# Fitting a minibinder to a HAD family hydrolase

The surface this binder covers on its target, a HAD family hydrolase, is built mostly from helices, with loops at the edges. Its middle is a patch of aromatic and aliphatic side chains, bordered by arginines, glutamates and serines. The binder, a 90-residue miniprotein, meets it with two helices and a loop.

Target sequence: MGAGTGRAQATRSSAPPGPLAETMVMFAWNGTIVVDADRARAALNLVLARRGLPCLGEAEFAMRFRLPLAELFERLGLAEDDRAGAEEEWMAELSEVRAHLREGAVECLGALRGGGAWLGVVSGSSPAAVRFDQRSLAVPPVWNSIDAAVSDTYGMLLRHRPIRPLAFFVGDSPDDIRSASAAGYTPVGVAAAVPDEHPDCEALRSAGAAHVIRSLDELLAIVA

Starting binder: RKVRIFDPDGKLLFEFDLDDGEPTEEDAKKFQKLWDKFFNYFFGDDDDFDLGDYKFDDDDDDGDDDFSNEDIFNLLLKIKLAINKWLRNQ

Computed backbone of the complex, before any changes:
């Protein structure tokens, strides 16, 4: 009897696998999924610069950025009576900065997930900044893994590589393309809408990109 | 310019005049609870909160269904900053 309809059989995954069931795709974040991104860091750096304090690069931001900002501002040397005002300035600057999803992102991610692909993010930015981008830009909840604050992209990509036999990496950075190639991924470069001869496209190809795309919907034909 | 926030059942949760509002302490407390919930949605890490269940209305004559998540965040932030400014001046 235990073959009650949908009880044992459904829970034992009797459904056929999707067309991308053997596929994984790892994405970079800033410059790949999100254009004009890293608003949390940009806004913070404006607040710091007004106070004559050094701006934070991506790695330092990823390591040090936490909410509430009062603790960060204390460590950066802001006077106690300035910290609340600095946080308000940060919020005000954050509201003035807009970011955009790369063309085709929502459709691409939805189709990849619907096809059964394993999807991941690797980013040097802080986890909270990545979450803010996801939520504020309404990125679909498709991720099997979000790896933020990554300082060793090659090591992170290599760690995930065994998950599926067909592996793609999508990124806009030649260094990340080299890391992905070395970790055994098929690298896909993402470039702005420029001629194929543009130096950015050549840099991606020279780094080992097997494809260079301008819109994320182009990825669907590549992984099919 | 009046802004209204409704829960998933259509109940009015909060109303504020961005131009001329003078919030009561009760208004500030009520908004703080909403702010904490939405802020944790945007920046927090373990939340199955669904922003799309809430409705936002402001007094522009065209104001159905055009609010992106970015617009919602920015609107909430404007309210937060207006209330903070008022509280500081008390």
């Amino acid at each position: 009897m235990g073959a009650g309809t949908g009880r044992a059989q459904a829970t034992r995954s009797s459904a056929p696998p999707g067309p991308l069931a053997e596929t994984m795709v790892m994405f970079a974040w800033n410059g790949t999924i999100v254009v004009d991104a890293d608003r949390a860091r940009a806004a913070l750096n404006l607040v710091l610069a007004r106070r004559g304090l050094p701006c934070l690069g991506e790695a330092e931001f990823a390591m040090r950025f936490r909410l509430p900002l009062a603790e960060l501002f204390e460590r950066l040397g802001l006077a106690e009576d300035d910290r609340a005002g600095a946080e308000e300035e940060w919020m005000a600057e954050l509201s003035e900065v807009r970011a955009h999803l790369r063309e085709g992102a929502v459709e691409c991610l939805g189709a990849l997930r619907g096809g059964g692909a394993w999807l991941g993010v690797v980013s040097g930015s802080s986890p909270a900044a990545v979450r803010f981008d996801q939520r504020s830009l309404a990125v679909p909840p498709v991720w099997n893994s979000i790896d933020a604050a990554v300082s060793d992209t090659y090591g992170m990509l290599l760690r995930h590589r065994p998950i599926r036999p067909l592996a793609f990496f999508v990124g806009d950075s030649p260094d990340d393309i080299r890391s992905a190639s070395a970790a055994g991924y098929t690298p896909v470069g993402v470039a702005a809408a420029v001629p194929d001869e543009h130096p950015d496209c050549e840099a991606l190809r020279s780094a080992g990109a097997a494809h260079v795309i301008r819109s994320l919907d182009e990825l669907l034909a590549i992984v099919a | 310019r009046k802004v209204r926030i409704f829960d998933p059942d259509g109940k009015l949760l909060f109303e504020f005049d961005l131009d001329d509002g003078e919030p009561t302490e009760e208004d500030a407390k009520k908004f703080q609870k909403l702010w904490d919930k939405f802020f944790n949605y945007f920046f927090g890490d373990d939340d199955d909160f669904d922003l799309g269940d809430y409705k936002f209305d402001d007094d522009d004559d065209d104001g159905d269904d055009d609010f992106s998540n970015e617009d919602i965040f920015n609107l909430l932030l404007k309210i937060k900053l207006a209330i903070n400014k008022w509280l500081r001046n008390q």

All structures and binding effects described here come from computation, not experiment. Every mutation is in the binder, and each design is built on the running best and compared with it. The binder's first helix includes the interface positions from 35 to 43, and its second helix those from 69 to 88.

1. The first design is Phe42Arg + Phe43Tyr + Leu81Glu. Phe42 lies against the target's Phe132, Arg135 and Ser136, with a backbone hydrogen bond to Phe132. Phe43 touches the target's Leu67, Trp90 and Phe132 and hydrogen-bonds through its backbone to Arg131, while Leu81 meets the target's Glu88, Met91 and Ala92. The result is a far poorer predicted binder, with no reliable placement on the target. Adding charges and a hydroxyl to nonpolar contacts is probably costly, though the three effects cannot be separated.

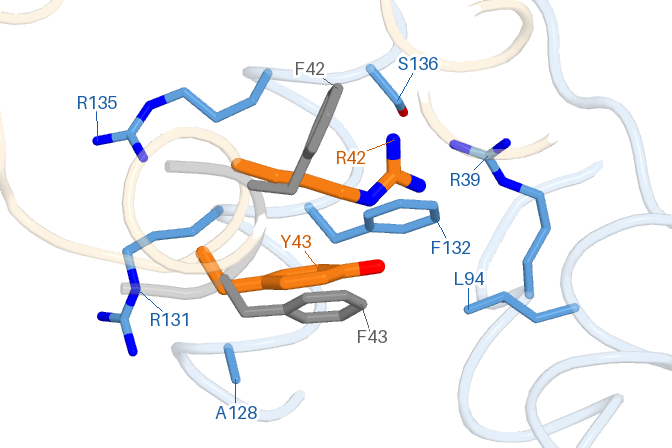
Phe42Arg and Phe43Tyr laid onto the earlier pose near the target's Arg131, Phe132, Arg135 and Ser136, with old side chains in gray, new ones in orange and target residues in blue. Only one of the repeated predictions is pictured each time, with dashes for its possible hydrogen bonds; only those that persist from model to model count as bonds in the text.

2. Lys80Tyr changes a residue on the second helix that has no lasting contact with the target. The mutation is predicted to improve binding and is carried forward. Tyr80 rests on the target's Met91, which also gains a contact with the binder's Phe39 and loses one with Leu81. Methionine sulfur interacts well with aromatic rings, so tyrosine likely covers this spot better than a flexible, charged lysine.

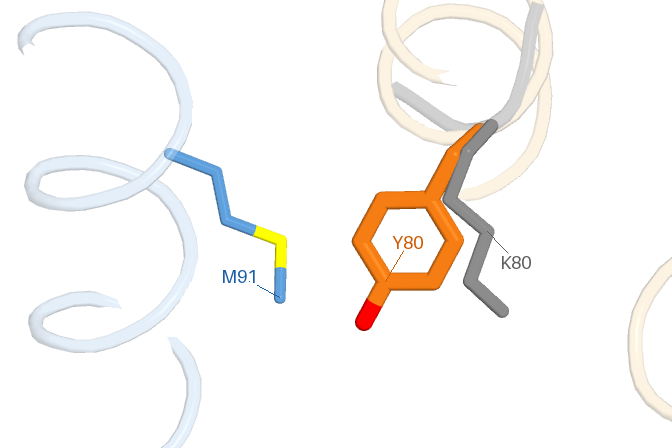
Lys80Tyr beside the target's Met91.

3. Next comes Phe39Trp + Phe42Gln + Asn74Gln. Phe39 touches the target's Leu67, Trp90 and Met91, Phe42 sits against its Phe132, Arg135 and Ser136, and Asn74 only grazes its Ser95. Together the mutations are predicted to destabilize the complex severely, leaving its geometry uncertain. Losing the ring at 42 is one plausible cause, and extra bulk at 39 is another.

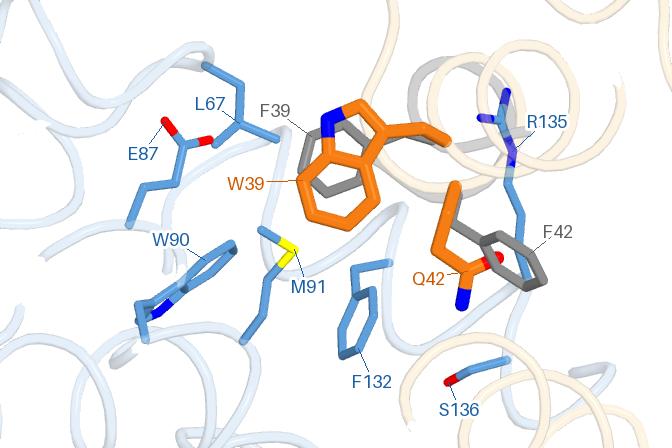
Phe39Trp and Phe42Gln with the target's Leu67, Trp90, Met91, Phe132 and Arg135.

4. In Tyr41Glu + Phe43Trp + Leu77Ile, three contact residues change. Tyr41 leans on the target's Arg135 and forms a backbone hydrogen bond with it. Phe43 now nestles among the target's Leu67, Trp90, Leu94 and Phe132, and Leu77 meets its Met91 and Ser95. This combination is predicted to be very harmful, and no dependable binding mode emerges. Tryptophan may be too large for the space at 43, but the lost ring at 41 or the differently branched side chain at 77 could also matter.

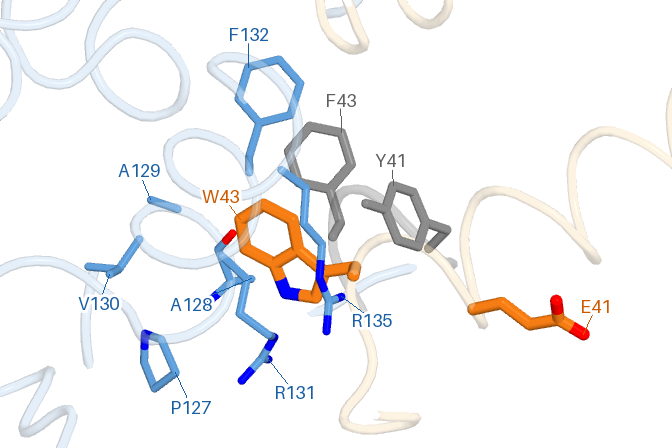
Phe43Trp and Tyr41Glu laid onto the earlier pose near the target's Ala128, Arg131, Phe132 and Arg135.

5. Phe73Lys replaces a ring on the second helix that contacts the target's Leu94 and Phe132. On its own, it is predicted to impair binding drastically, and the binder's position becomes unclear. The likely reason is that lysine brings a charge to two nonpolar neighbors while removing the flat surface that fitted them.

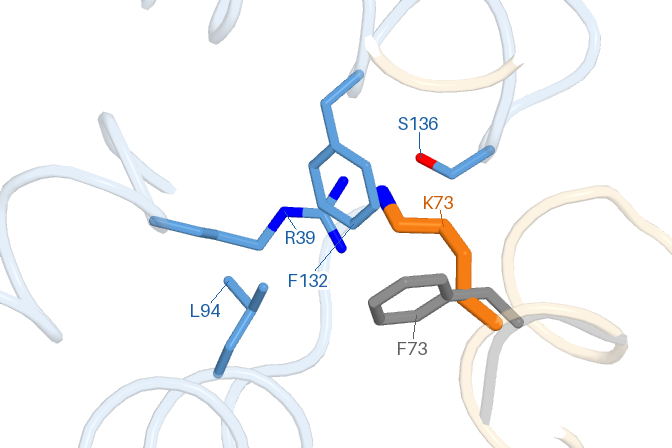
Phe73Lys laid onto the earlier pose, with the target's Arg39, Leu94, Phe132 and Ser136.

6. Trp35Glu + Phe73Trp + Leu77Ala alters the binder's contacts with the target's Met91 (from Trp35), Leu94 and Phe132 (from Phe73), and Met91 and Ser95 (from Leu77). It is a much poorer predicted binder, without a trustworthy pose. Glutamate and alanine would strip nonpolar cover from that methionine, while tryptophan may crowd position 73. Any of these could be responsible.

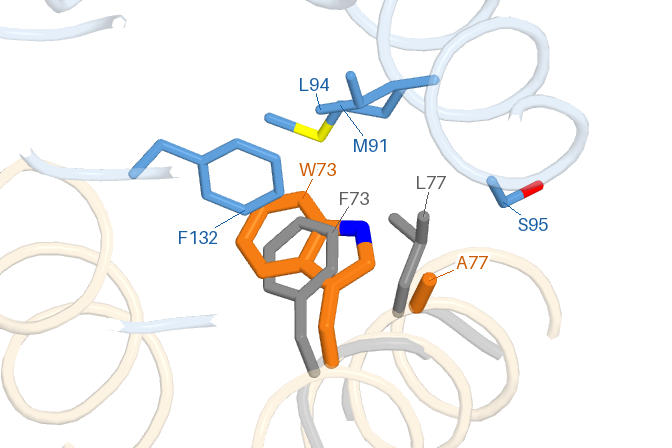
Phe73Trp and Leu77Ala laid onto the earlier pose, facing the target's Met91, Leu94, Ser95 and Phe132.

7. The next design is Phe39Lys + Tyr41Trp + Arg88Ile. Phe39 sits by the target's Leu67, Trp90 and Met91, Tyr41 lies on its Arg135, and the binder's Arg88 forms a salt bridge with the target's Glu88. The set is predicted to destabilize the complex greatly, and no clear arrangement is found. A charge in nonpolar surroundings at 39 and the removal of the salt bridge are both reasonable suspects, although no mutation is isolated.

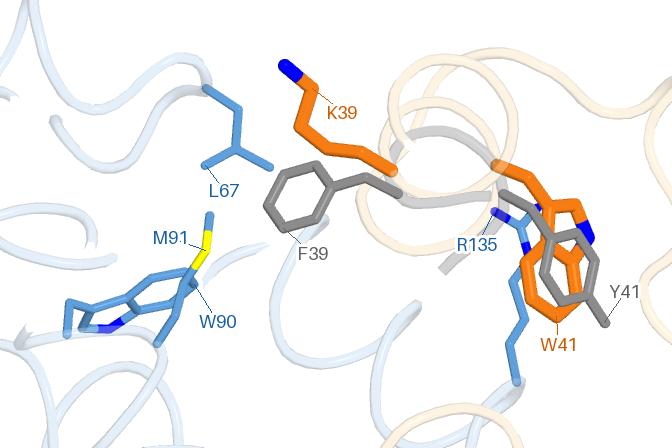
Phe39Lys and Tyr41Trp laid onto the earlier pose, with the target's Leu67, Trp90, Met91 and Arg135.

8. Phe42Leu + Phe43Leu + Leu77Tyr exchanges aromatic and aliphatic side chains. The two phenylalanines share the target's Phe132 and its surroundings, and Leu77 touches the target's Met91 and Ser95. The exchange is predicted to impair binding sharply, with no settled pose. The leucines preserve hydrophobicity, so shape may be the issue: they cannot reproduce flat rings, and tyrosine needs more room at 77.

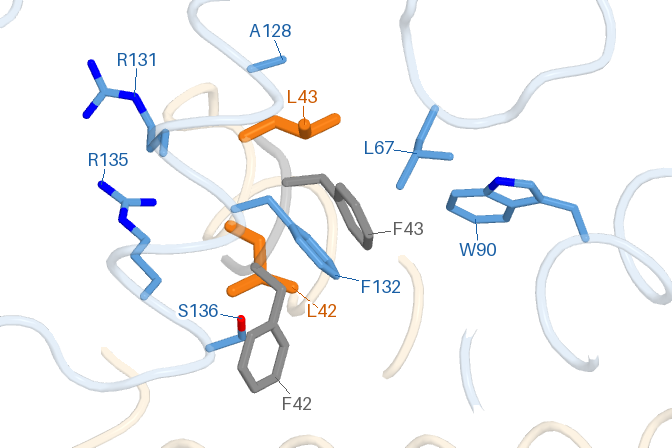
Phe42Leu and Phe43Leu among the target's Leu67, Trp90, Phe132, Arg135 and Ser136.

9. Both mutations in Phe73Ile + Arg88Tyr fall on the second helix, where Phe73 meets the target's Leu94 and Phe132 and the binder's Arg88 pairs with the target's Glu88. They are predicted to be highly harmful, and the binder cannot be placed with confidence. Isoleucine may fall short of the surface that phenylalanine reaches, and tyrosine cannot supply arginine's positive charge.

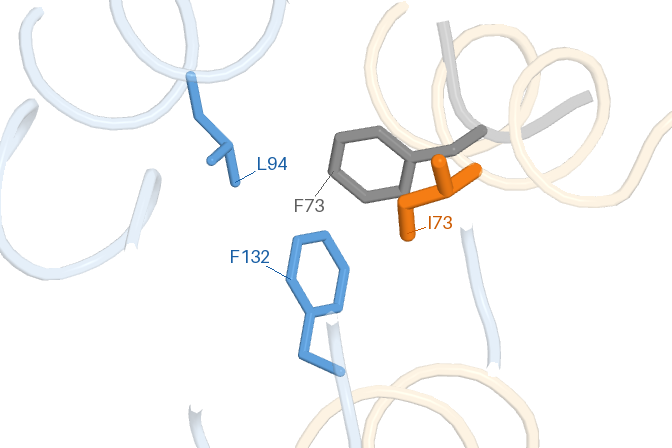
Phe73Ile next to the target's Leu94 and Phe132.

10. Phe42Asp + Phe43Val + Asp46Glu changes the two rings around the target's Phe132, along with a loop residue that just brushes the target's Arg135. Here the design is a far poorer predicted binder, and its docking is unresolved. Aspartate could in principle pair with that arginine, but it and valine give up much of the nonpolar surface at the end of the first helix. That loss probably outweighs the modest change in the loop.

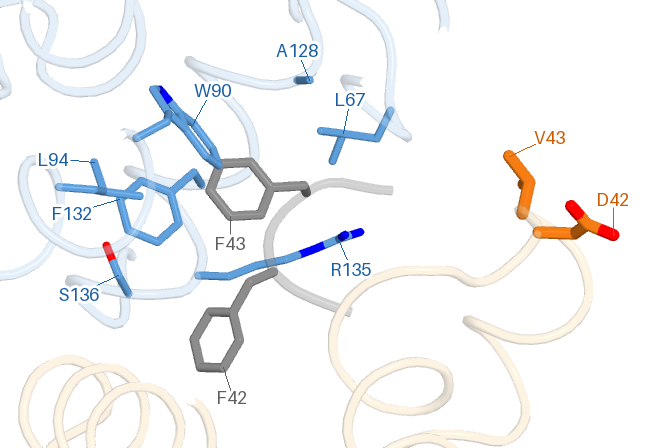
Phe42Asp and Phe43Val laid onto the earlier pose near the target's Leu67, Trp90, Phe132 and Arg135.

11. Phe42Tyr adds a single hydroxyl to the ring that contacts the target's Phe132, Arg135 and Ser136. It is predicted to destabilize the complex badly, leaving no credible pose. Because the mutation stands alone, this points to a tight site with no room or hydrogen-bonding partner for the hydroxyl. A close fit to phenylalanine would also be consistent with the results for arginine, glutamine, leucine and aspartate.

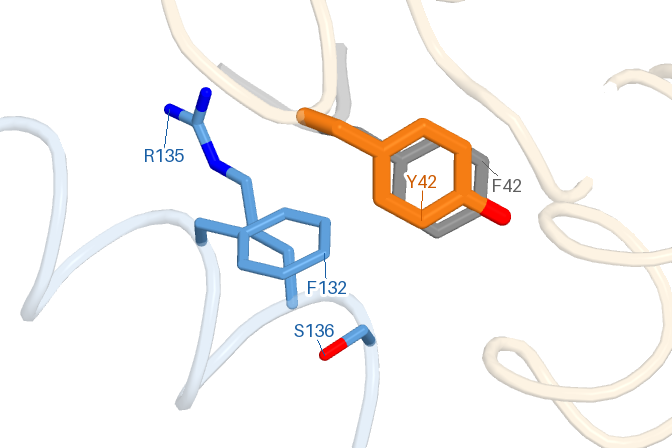
Phe42Tyr with the target's Phe132, Arg135 and Ser136.

12. Asn84Ser shortens a residue on the second helix that hydrogen-bonds to the target's Glu88. This makes a poorer predicted binder, so Asn84 stays. Ser84 still touches the glutamate, but the hydrogen bond is gone, and a new contact between the binder's Leu77 and the target's Leu94 does not make up the difference. Serine is probably too short to reach the carboxylate at a good angle.

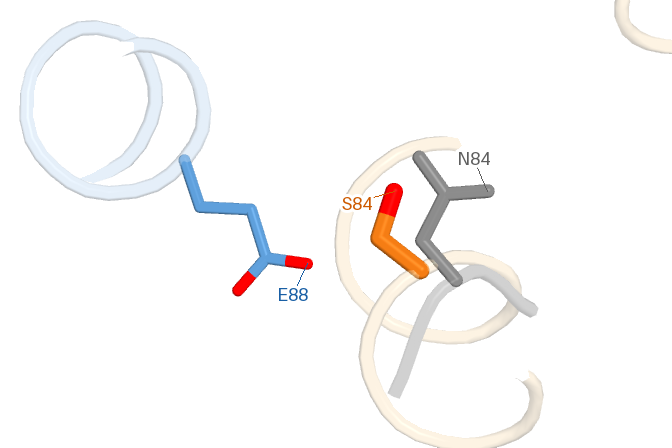
Asn84Ser beside the target's Glu88.

13. Phe39Met + Glu70Gln + Asp71Glu involves both helices. Phe39 contacts the target's Leu67, Trp90 and Met91. Glu70 has a salt bridge to the target's Arg39 and a backbone hydrogen bond to its Ser136, while Asp71 has no persistent partner. The trio is predicted to be helpful and joins Tyr80 in the running best. Gln70 keeps the bond to Ser136, hydrogen-bonds to the target's Arg39 and Ala99 backbone, and rests against its Arg98, which Glu71 lightly touches. Met39 makes no stable contact. The binder's Phe43 trades the target's Leu94 for Phe65, and Leu77 picks up Leu94. Glutamine's amide can both donate and accept hydrogen bonds, which may suit this polar edge, but the gain belongs to the three mutations together.

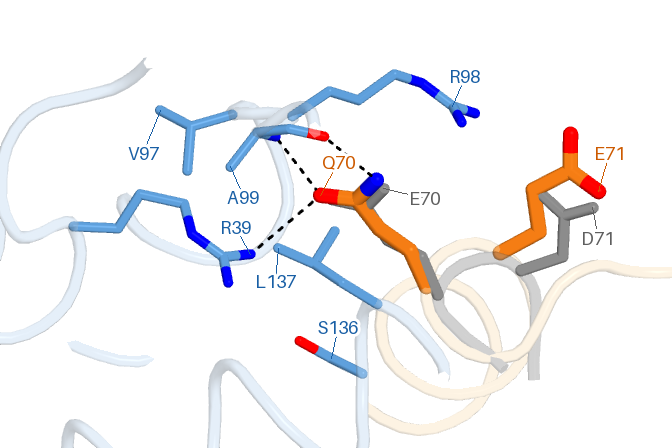
Glu70Gln and Asp71Glu near the target's Arg39, Arg98, Ala99 and Ser136.

14. In Asp47Leu + Phe73Tyr, the loop residue Asp47 starts with a salt bridge to the target's Arg135, and Phe73 with contacts to its Leu94 and Phe132. The pair is predicted to impair binding substantially. Leu47 merely lies against the arginine, and Tyr73 keeps Phe132 but swaps Leu94 for the target's Ser95. The binder's Gln70 loses the target's Arg98 and Ala99, and Asn74 loses Ser95, although Asp45 gains a contact with the target's Arg131. The hydroxyl may nudge the second helix out of place, and the missing salt bridge may add to the cost.

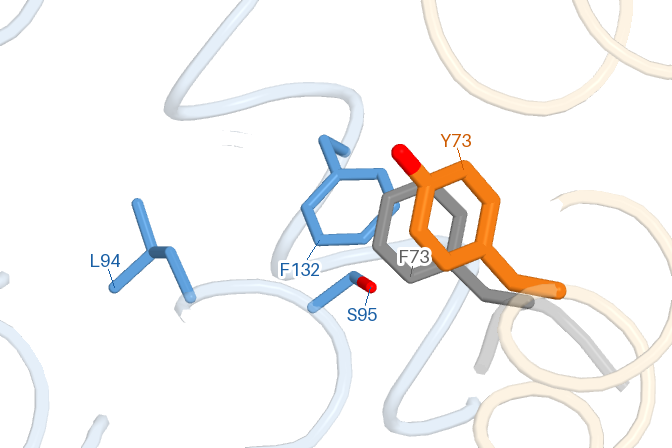
Phe73Tyr with the target's Leu94, Ser95 and Phe132.

15. Phe42Leu + Leu77Tyr repeats two mutations from design 8, this time with Phe43 intact. Phe42 lies on the target's Phe132, Arg135 and Ser136, and Leu77 on its Met91, Leu94 and Ser95. The outcome is a much poorer predicted binder with no well-defined placement. Keeping Phe43 is therefore not enough, and at least one of these two sites seems to need its original shape.

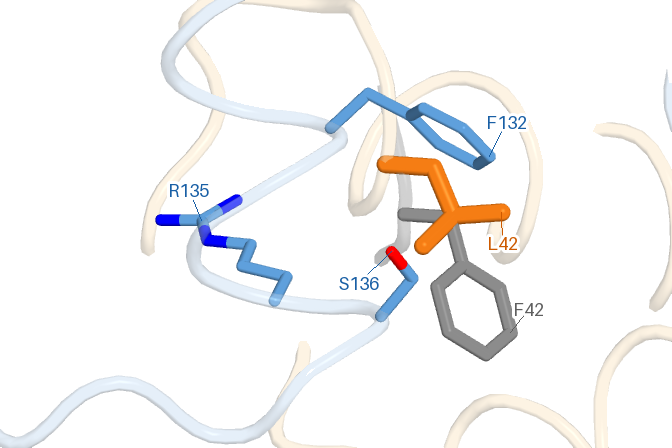
Phe42Leu by the target's Phe132, Arg135 and Ser136.

16. Trp35Phe + Tyr41Trp resizes two rings on the first helix. Trp35 touches the target's Met91, and Tyr41 has both a close contact and a backbone hydrogen bond with its Arg135. These mutations are predicted to stabilize the complex and are kept. Phe35 stays on the methionine, Trp41 stays on the arginine without the hydrogen bond, and the binder's Asn74 gains a hydrogen bond to the backbone of the target's Ser95. Tryptophan's broad ring may suit arginine well, though the contacts do not show which mutation helps. The result also suggests that the trouble in design 7 came from its other mutations.

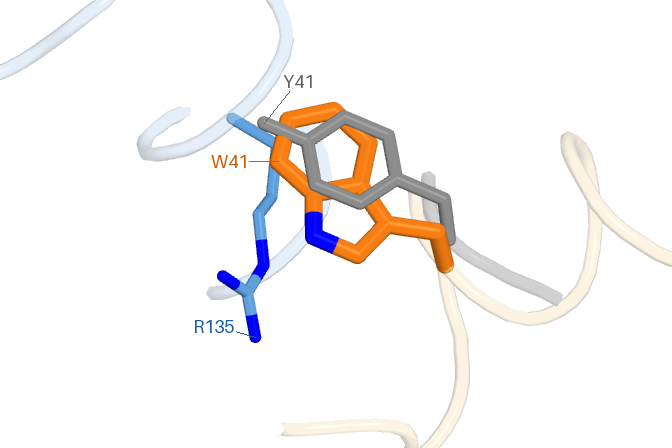
Tyr41Trp against the target's Arg135.

The best design overall is design 16, which carries Trp35Phe + Phe39Met + Tyr41Trp + Glu70Gln + Asp71Glu + Lys80Tyr. It is a far better predicted binder than the starting sequence, and its interface is modelled with confidence.

Final binder: RKVRIFDPDGKLLFEFDLDDGEPTEEDAKKFQKLFDKFMNWFFGDDDDFDLGDYKFDDDDDDGDDDFSNQEIFNLLLKIYLAINKWLRNQ

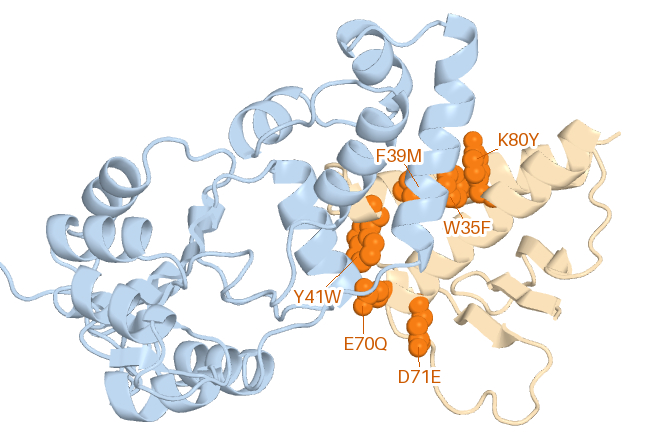
The final complex, with the target in pale blue, the binder in pale orange and side chains that differ from the start as orange spheres.

## What this target wants from a binder

The predictions favor a core of phenylalanines at binder positions 42, 43 and 73, gathered around the target's Phe132. The evidence is most direct at 42 and 73, where single mutations are predicted to be very harmful, while Phe43 changes only in combination. Next to this core, they favor nonpolar cover for the target's Met91: rings at 35 and 80 and leucines at 77 and 81, with Tyr80 the one gain shown in isolation. Methionine at 39 and tryptophan at 41, the latter against the target's Arg135, each come as part of a favorable set.

Around the rim, the predictions favor matched polar partners. The binder's Asn84 and Arg88 engage the target's Glu88, and Asp45 and Asp47 pair with its Arg131 and Arg135. Gln70 reaches the target's Arg39 and Ala99 backbone, Glu71 pairs with its Arg98, and Asn74 bonds to the backbone of its Ser95 and Val97. Of these, only Asn84 is tested alone.

The changes the predictions argue against are putting charges into the nonpolar core, resizing its phenylalanines or giving them a hydroxyl, and shortening or removing polar side chains that already reach a partner.